# Reshaping a nanobody against ribosomal protein uL10

Our target is the large ribosomal subunit protein uL10, from a bacterium of the candidate phyla.

Target sequence: MPNERNKKLVKEIKEKIETANSITFTDYAGISADQANALRQKVKDAGGEVLVAKNTLFKAAIDENGDKSITDAKKDLEGPTMTIFGFKDPILPIKALFEFAKNIDLPKVKSAIIEGIYNSAEKVSVIKTIPSKEELLTKIVSSMNSPISGFVNTISGVQRKFIFAVNAIAKKKTEGGAN

Starting nanobody: QVQLVESGGGPVEAGGSLRLSCAASGRTFEDYDMAWFRQAPGKEREFLSVLEDDGDVTSIADSVKGRFTMSRDPAKITVYLQMNGLKPEDTAVYYCAAHRTLEDPDPGDAAGYHDWGQGTQVTVSS

Structure prediction before any mutation:
Amino acid sequence: MPNERNKKLVKEIKEKIETANSITFTDYAGISADQANALRQKVKDAGGEVLVAKNTLFKAAIDENGDKSITDAKKDLEGPTMTIFGFKDPILPIKALFEFAKNIDLPKVKSAIIEGIYNSAEKVSVIKTIPSKEELLTKIVSSMNSPISGFVNTISGVQRKFIFAVNAIAKKKTEGGAN
Amino acid sequence: QVQLVESGGGPVEAGGSLRLSCAASGRTFEDYDMAWFRQAPGKEREFLSVLEDDGDVTSIADSVKGRFTMSRDPAKITVYLQMNGLKPEDTAVYYCAAHRTLEDPDPGDAAGYHDWGQGTQVTVSS
Repeated sequence: MPNERNKKLVKEIKEKIETANSITFTDYAGISADQANALRQKVKDAGGEVLVAKNTLFKAAIDENGDKSITDAKKDLEGPTMTIFGFKDPILPIKALFEFAKNIDLPKVKSAIIEGIYNSAEKVSVIKTIPSKEELLTKIVSSMNSPISGFVNTISGVQRKFIFAVNAIAKKKTEGGAN
Repeated sequence: QVQLVESGGGPVEAGGSLRLSCAASGRTFEDYDMAWFRQAPGKEREFLSVLEDDGDVTSIADSVKGRFTMSRDPAKITVYLQMNGLKPEDTAVYYCAAHRTLEDPDPGDAAGYHDWGQGTQVTVSS
């Protein structure tokens, strides 16, 4: 039955929204099937997933979620929408997207929910320069000879705060003092 | 990931019929919708028909409505495109494509389809 199929699909989208550490909404009009599949592979390699869901079903999943920050994204679910989930590192799939779009300028970012915070397309463009968890770990390991396990457990918090600090620094220029 | 292999293409006279097959392998049988597209020389890929995993055809292009019929053999995880009343303008490479049931792209939106076969040539002579 179509109504039961839709209910199942909404539940599946809701589960992805709940488990994702980032959700990026893009306009994919003009992208070819081959380009879309290249992007899917690049995002998959970065620990994410690409989803092309019907906007009405995605909006229904947002409504069932109840999170106010994801609700702000409903306005961006208009027209052709390709959604990119980051399930592990919230930043790596966003970087993969911008690297993919470097030459073809597609897909166009509409917005992103990153660690529960709504970000406009302009803010997402800045976020692509933020070091990933792996990049931060590499820098720390390169300058230290110590057990890594404790750093790994706390680095996702560092990335989250770093994202917000970069946004604040773009306005205030106080990066070093915020840590 | 699903692997898709098309077959059944070839030359045919105008007014004739062909039946295309698309065999799917991998983890496809309950989680994917299947579609047919075609691409004529020098043109963009054109959507033809999509069939849901439960066997329902949910959309068919106006250009082929009444002439082409999509169907499925669930025992073999195979979809078919029965093409009747073939015309020279039906000459194209015919592609089988798949998207997850979780996804619901607009039917003509090839970017929403994950998996594609390599295509089978259909050539309709006058």

Residues are numbered sequentially along each chain, without an antibody scheme. Every structure and every change in binding here comes from prediction, not measurement.

The nanobody sits mainly on its CDR3 loop. Its L102 rests against the target's E12, I13, K16 and L51, while R100, E103 and D104 hydrogen-bond to the backbone of the target's V50 and V52. Further along, the binder's A111 meets the target's Y28 and I31. Outside CDR3, the binder's D33, E52 and D53 form salt bridges with the target's R5.

## Trial 1: Y113P and H114E

With Y113P and H114E, predicted affinity decreases sharply. The binder's H114 had rested on the target's R40 and bonded through its backbone to N37, while Y113 only grazed both. The variant has no reliable pose, but proline may distort this stretch of backbone.

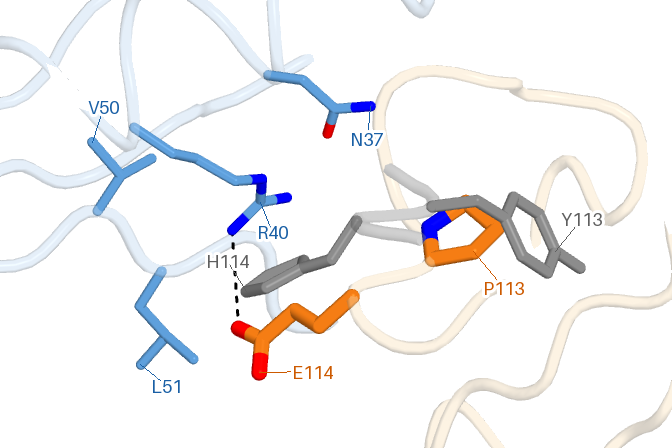
Y113P and H114E near the target's N37 and R40, with old side chains gray, new ones orange and target residues blue. Each close-up shows one of several predicted models, with close polar atoms joined by dashes; only those that persist from model to model count as bonds in the text.

## Trial 2: T101N, E103G and Y113H

Together, T101N, E103G and Y113H are predicted to bind far worse. The binder's T101 and Y113 had made only marginal contact, but E103 lay against the target's L51 and V52. Glycine removes that side chain and may loosen the loop, although no dependable pose emerges to show it.

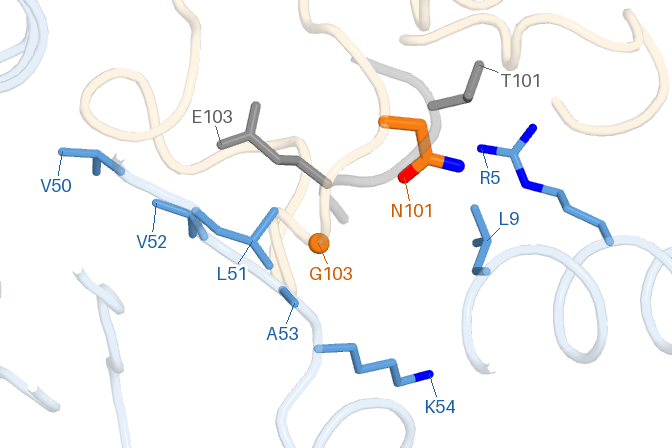
E103G and T101N, overlaid on the earlier pose, beside the target's R5, L9, L51 and V52.

## Trial 3: L102K and P105R

For L102K with P105R, the predicted effect is strongly negative. Again the model cannot place the binder with confidence. Its P105 had only brushed the target's V52, but L102 covered I13 and L51, a greasy patch beside K16 that probably suits lysine poorly. We still have our starting design.

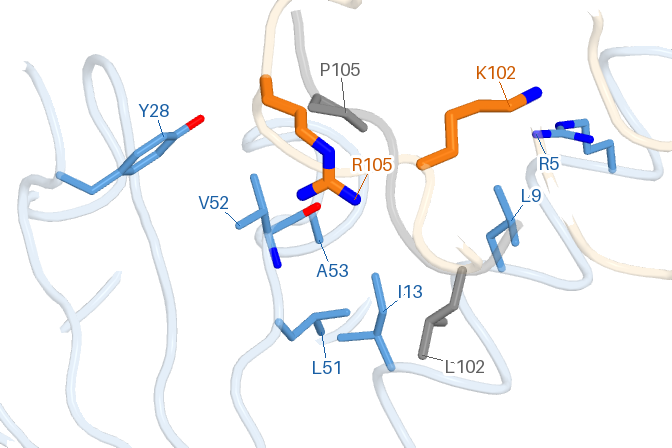
L102K and P105R, overlaid on the earlier pose, near the target's I13, L51 and V52.

## Trial 4: D104N and A111V

D104N plus A111V is expected to enhance affinity. Valine keeps alanine's contacts with the target's Y28, I31 and R40 and also reaches A36, plausibly filling a hydrophobic space better. The binder's N104 loses aspartate's backbone bond to the target's V52, so its contribution is unclear. Both replacements carry forward.

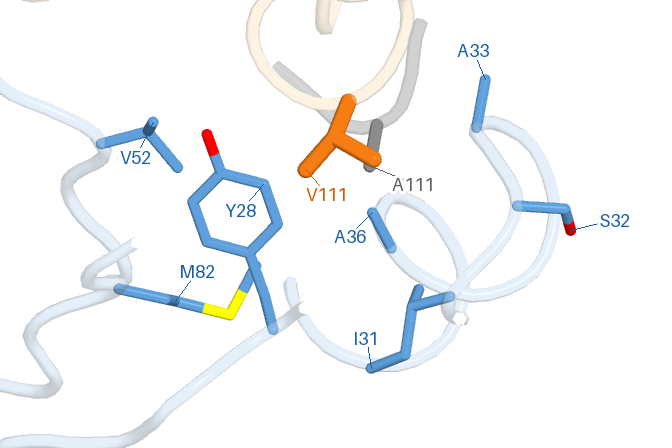
A111V among the target's Y28, I31 and A36.

## Trial 5: N104R and G112S

Adding N104R and G112S, we find that predicted affinity decreases. Serine gains contact with the target's V52, but arginine, like the asparagine before it, scarcely engages. Its positive charge may be unwelcome near the target's R5 and K54.

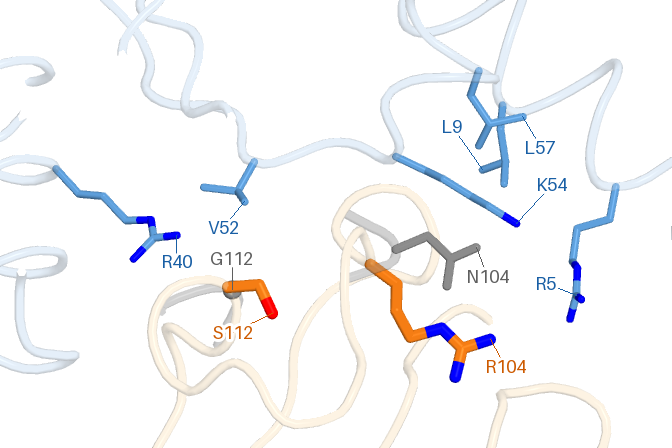
N104R and G112S near the target's R5, V52 and K54.

## Trial 6: D109L and A110L

The pair D109L and A110L is predicted to bind worse. The binder's L109 still leans on the target's Y28 but cannot make aspartate's hydrogen bond. L110, like alanine, hardly reaches the target's A33, and the binder's W116 loses its contact there. The extra hydrophobic bulk seems to buy little.

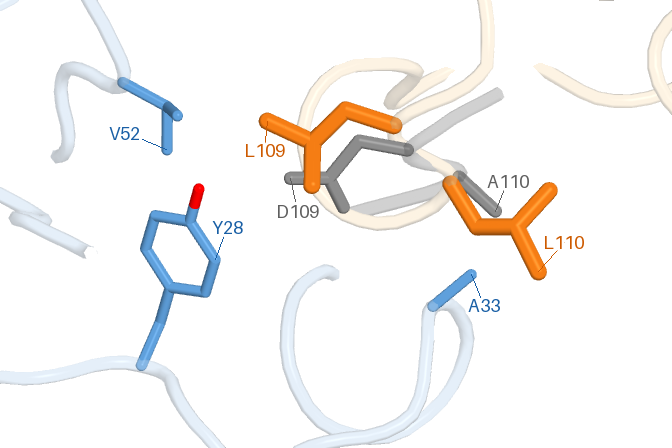
D109L and A110L beside the target's Y28 and A33.

## Trial 7: D53T, T101P and L102I

With D53T, T101P and L102I, the predicted effect is positive. The binder's D53 had drifted from the target's R5, and threonine now hydrogen-bonds to it. P101 keeps the contact with R5 and may stiffen the loop. I102 holds the target's E12, I13 and L51 while releasing L9 and K16. We cannot divide the credit, and all three enter the best design so far.

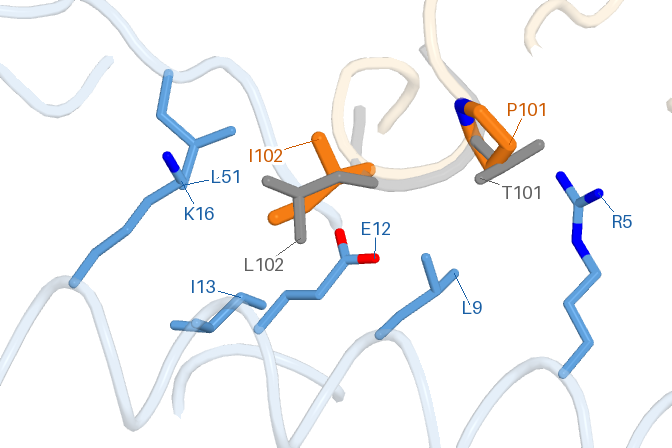
L102I and T101P against the target's R5, E12, I13 and L51.

## Trial 8: N104D and P105L

N104D with P105L is expected to reduce affinity. Where asparagine made little contact, aspartate forms a salt bridge with the target's R5, and leucine extends proline's contact from the target's V52 to A53. However, the binder's T53 loses its bond to R5, so the new bridge may simply displace an existing interaction.

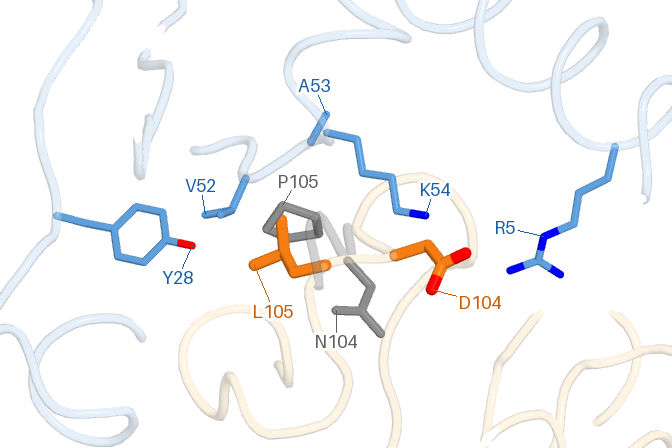
P105L and N104D near the target's R5, V52 and A53.

## Trial 9: I102Y and P105D

Under I102Y and P105D, predicted affinity decreases steeply. Tyrosine abandons the target's E12, I13 and L51 for L9 alone, suggesting that the ring does not fit. Aspartate leaves the target's V52 for K54, and the binder's T53 loses its bond to the target's R5.

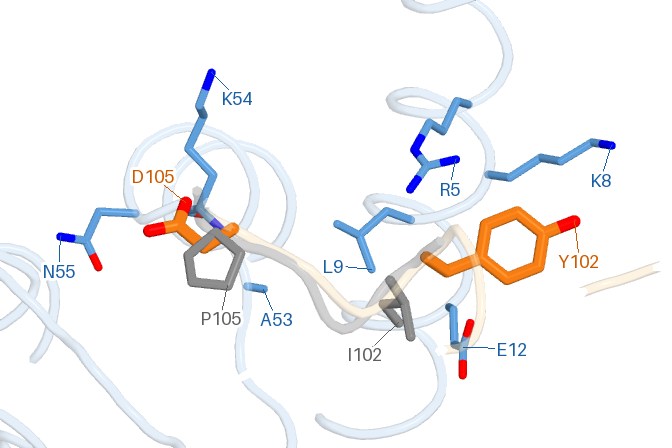
I102Y and P105D near the target's L9, E12 and K54.

## Trial 10: P105A and H114Q

The variant carrying P105A and H114Q is predicted to bind better. Alanine has the backbone NH that proline lacks, and it now pairs with the backbone of the target's V52, a likely source of the gain. The binder's N104 and Y113 add bonds to the target's K54 and N37, respectively. Q114 keeps histidine's contacts except a hydrogen bond to the target's R40. We keep both replacements.

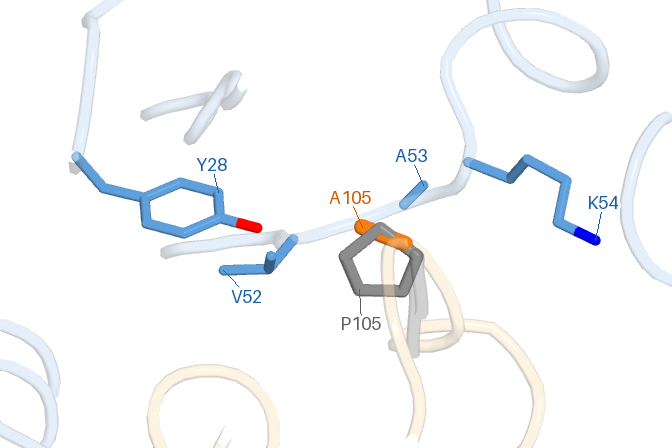
P105A beside the target's V52, A53 and K54.

## Trial 11: E52W and A105L

For E52W and A105L, the predicted effect is heavily negative. Tryptophan still touches the target's R5 but gives up glutamate's salt bridge. Leucine reaches the target's Y28 but loses alanine's backbone pairing with V52. Either lost polar interaction could explain the drop.

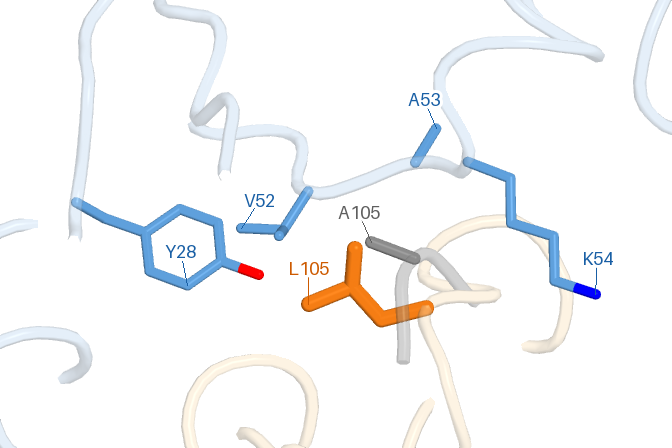
A105L between the target's Y28 and V52.

## Trial 12: E103D and A110P

With E103D and A110P, predicted affinity increases. The shorter aspartate keeps the bond to the backbone of the target's V52, but gives up L51 and a salt bridge with R40. Proline, like alanine, only skims the target's A33. The binder's N104 settles against the target's K54, yet the contacts do not really explain the gain. This becomes the best design so far.

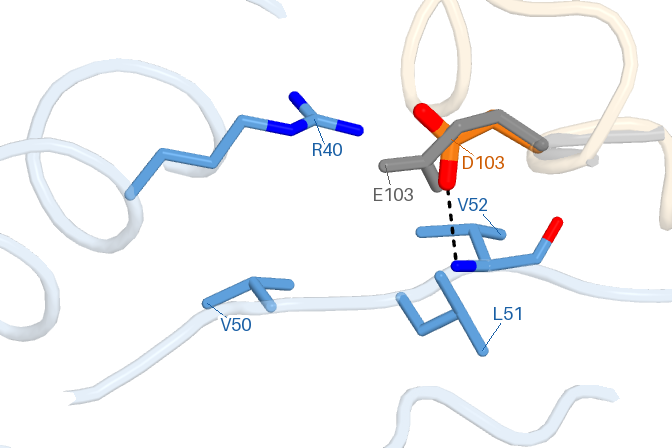
E103D near the target's R40, L51 and V52.

## Trial 13: I102V and Y113D

I102V together with Y113D is predicted to bind much worse. The smaller valine no longer reaches the target's L9. Aspartate trades tyrosine's backbone bond to the target's N37 for contact with R40. The binder's R100 and N104 also lose their bonds to the target's backbone, suggesting that the whole loop shifts.

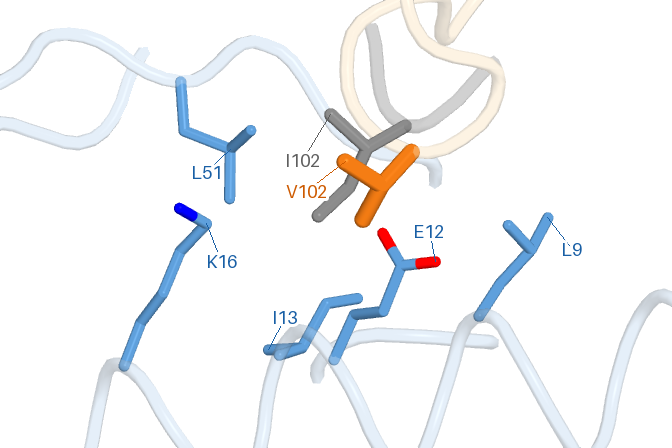
I102V among the target's L9, I13 and L51.

## Trial 14: D103Q and P110L

D103Q and P110L are expected to reduce affinity. Glutamine keeps the bond to the target's V52 and adds bonds to R40 and V50, while leucine makes firmer contact with the target's A33. But the binder's R100 loses both its salt bridge with the target's E49 and its bond to V50, which may outweigh those gains.

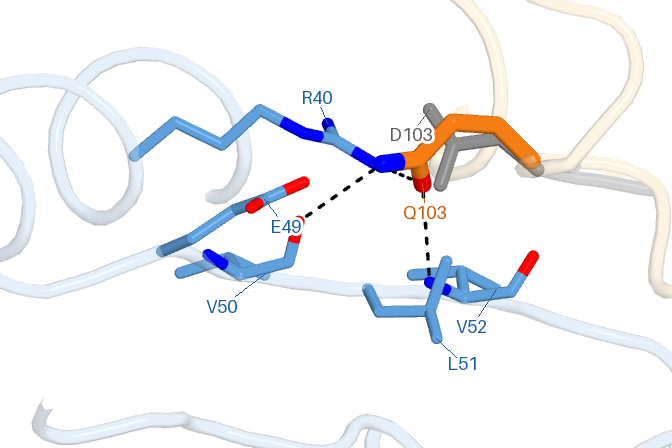
D103Q near the target's R40, E49, V50 and V52.

## Trial 15: A105W and D109I

For A105W with D109I, the predicted effect is negative. Tryptophan retains the backbone pairing with the target's V52, hydrogen-bonds to Y28 and spreads onto N55, G79 and P80. Isoleucine presses on Y28, which aspartate had barely reached. These richer contacts leave the decline unexplained.

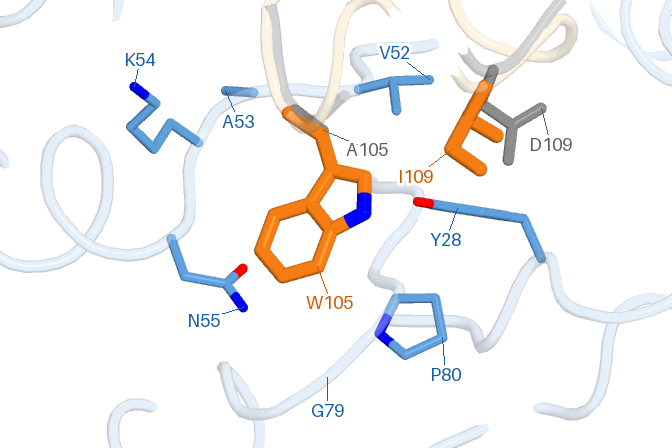
A105W and D109I around the target's Y28, V52, N55 and P80.

## What this target wants

The best design overall comes from trial 12. It has a confidently modelled interface and is predicted to bind far better than the start, carrying D53T, T101P, L102I, E103D, D104N, P105A, A110P, A111V and H114Q.

Final nanobody: QVQLVESGGGPVEAGGSLRLSCAASGRTFEDYDMAWFRQAPGKEREFLSVLETDGDVTSIADSVKGRFTMSRDPAKITVYLQMNGLKPEDTAVYYCAAHRPIDNADPGDPVGYQDWGQGTQVTVSS

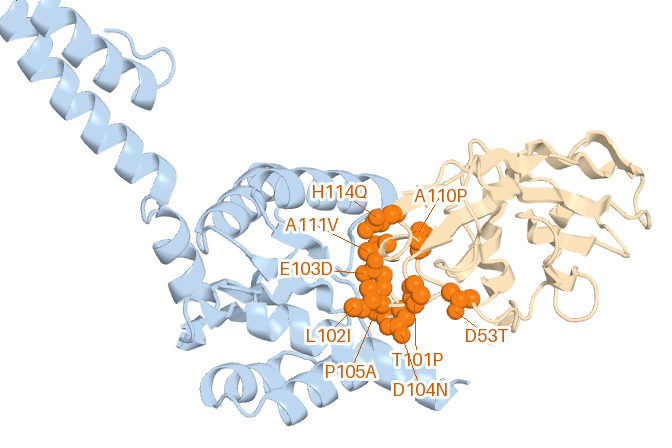
The final complex, with the target pale blue, the binder pale orange and changed side chains as orange spheres.

Replacements always came in groups, so preferences at single positions are inferences. The predictions favor a CDR3 that hydrogen-bonds along the target's backbone from V50 to K54. On the binder, that means R100, which also pairs with the target's E49, short polar residues at 103 and 104, and a small alanine at 105.

On either side, they favor moderately sized hydrophobic side chains: the binder's I102 on the target's L9, I13 and L51, and its V111 on the target's Y28 and I31. The target's R5 suits acidic and polar partners, here the binder's D33, E52 and T53. The binder's Y113 and Q114 hold the target's N37 through their backbones.

The predictions argue against lysine, tyrosine or valine at binder position 102, bulk or charge at 105, large aliphatic residues at 109 and 110, and replacing Y113. Extra contacts alone are a poor guide, especially when they cost an existing hydrogen bond or salt bridge.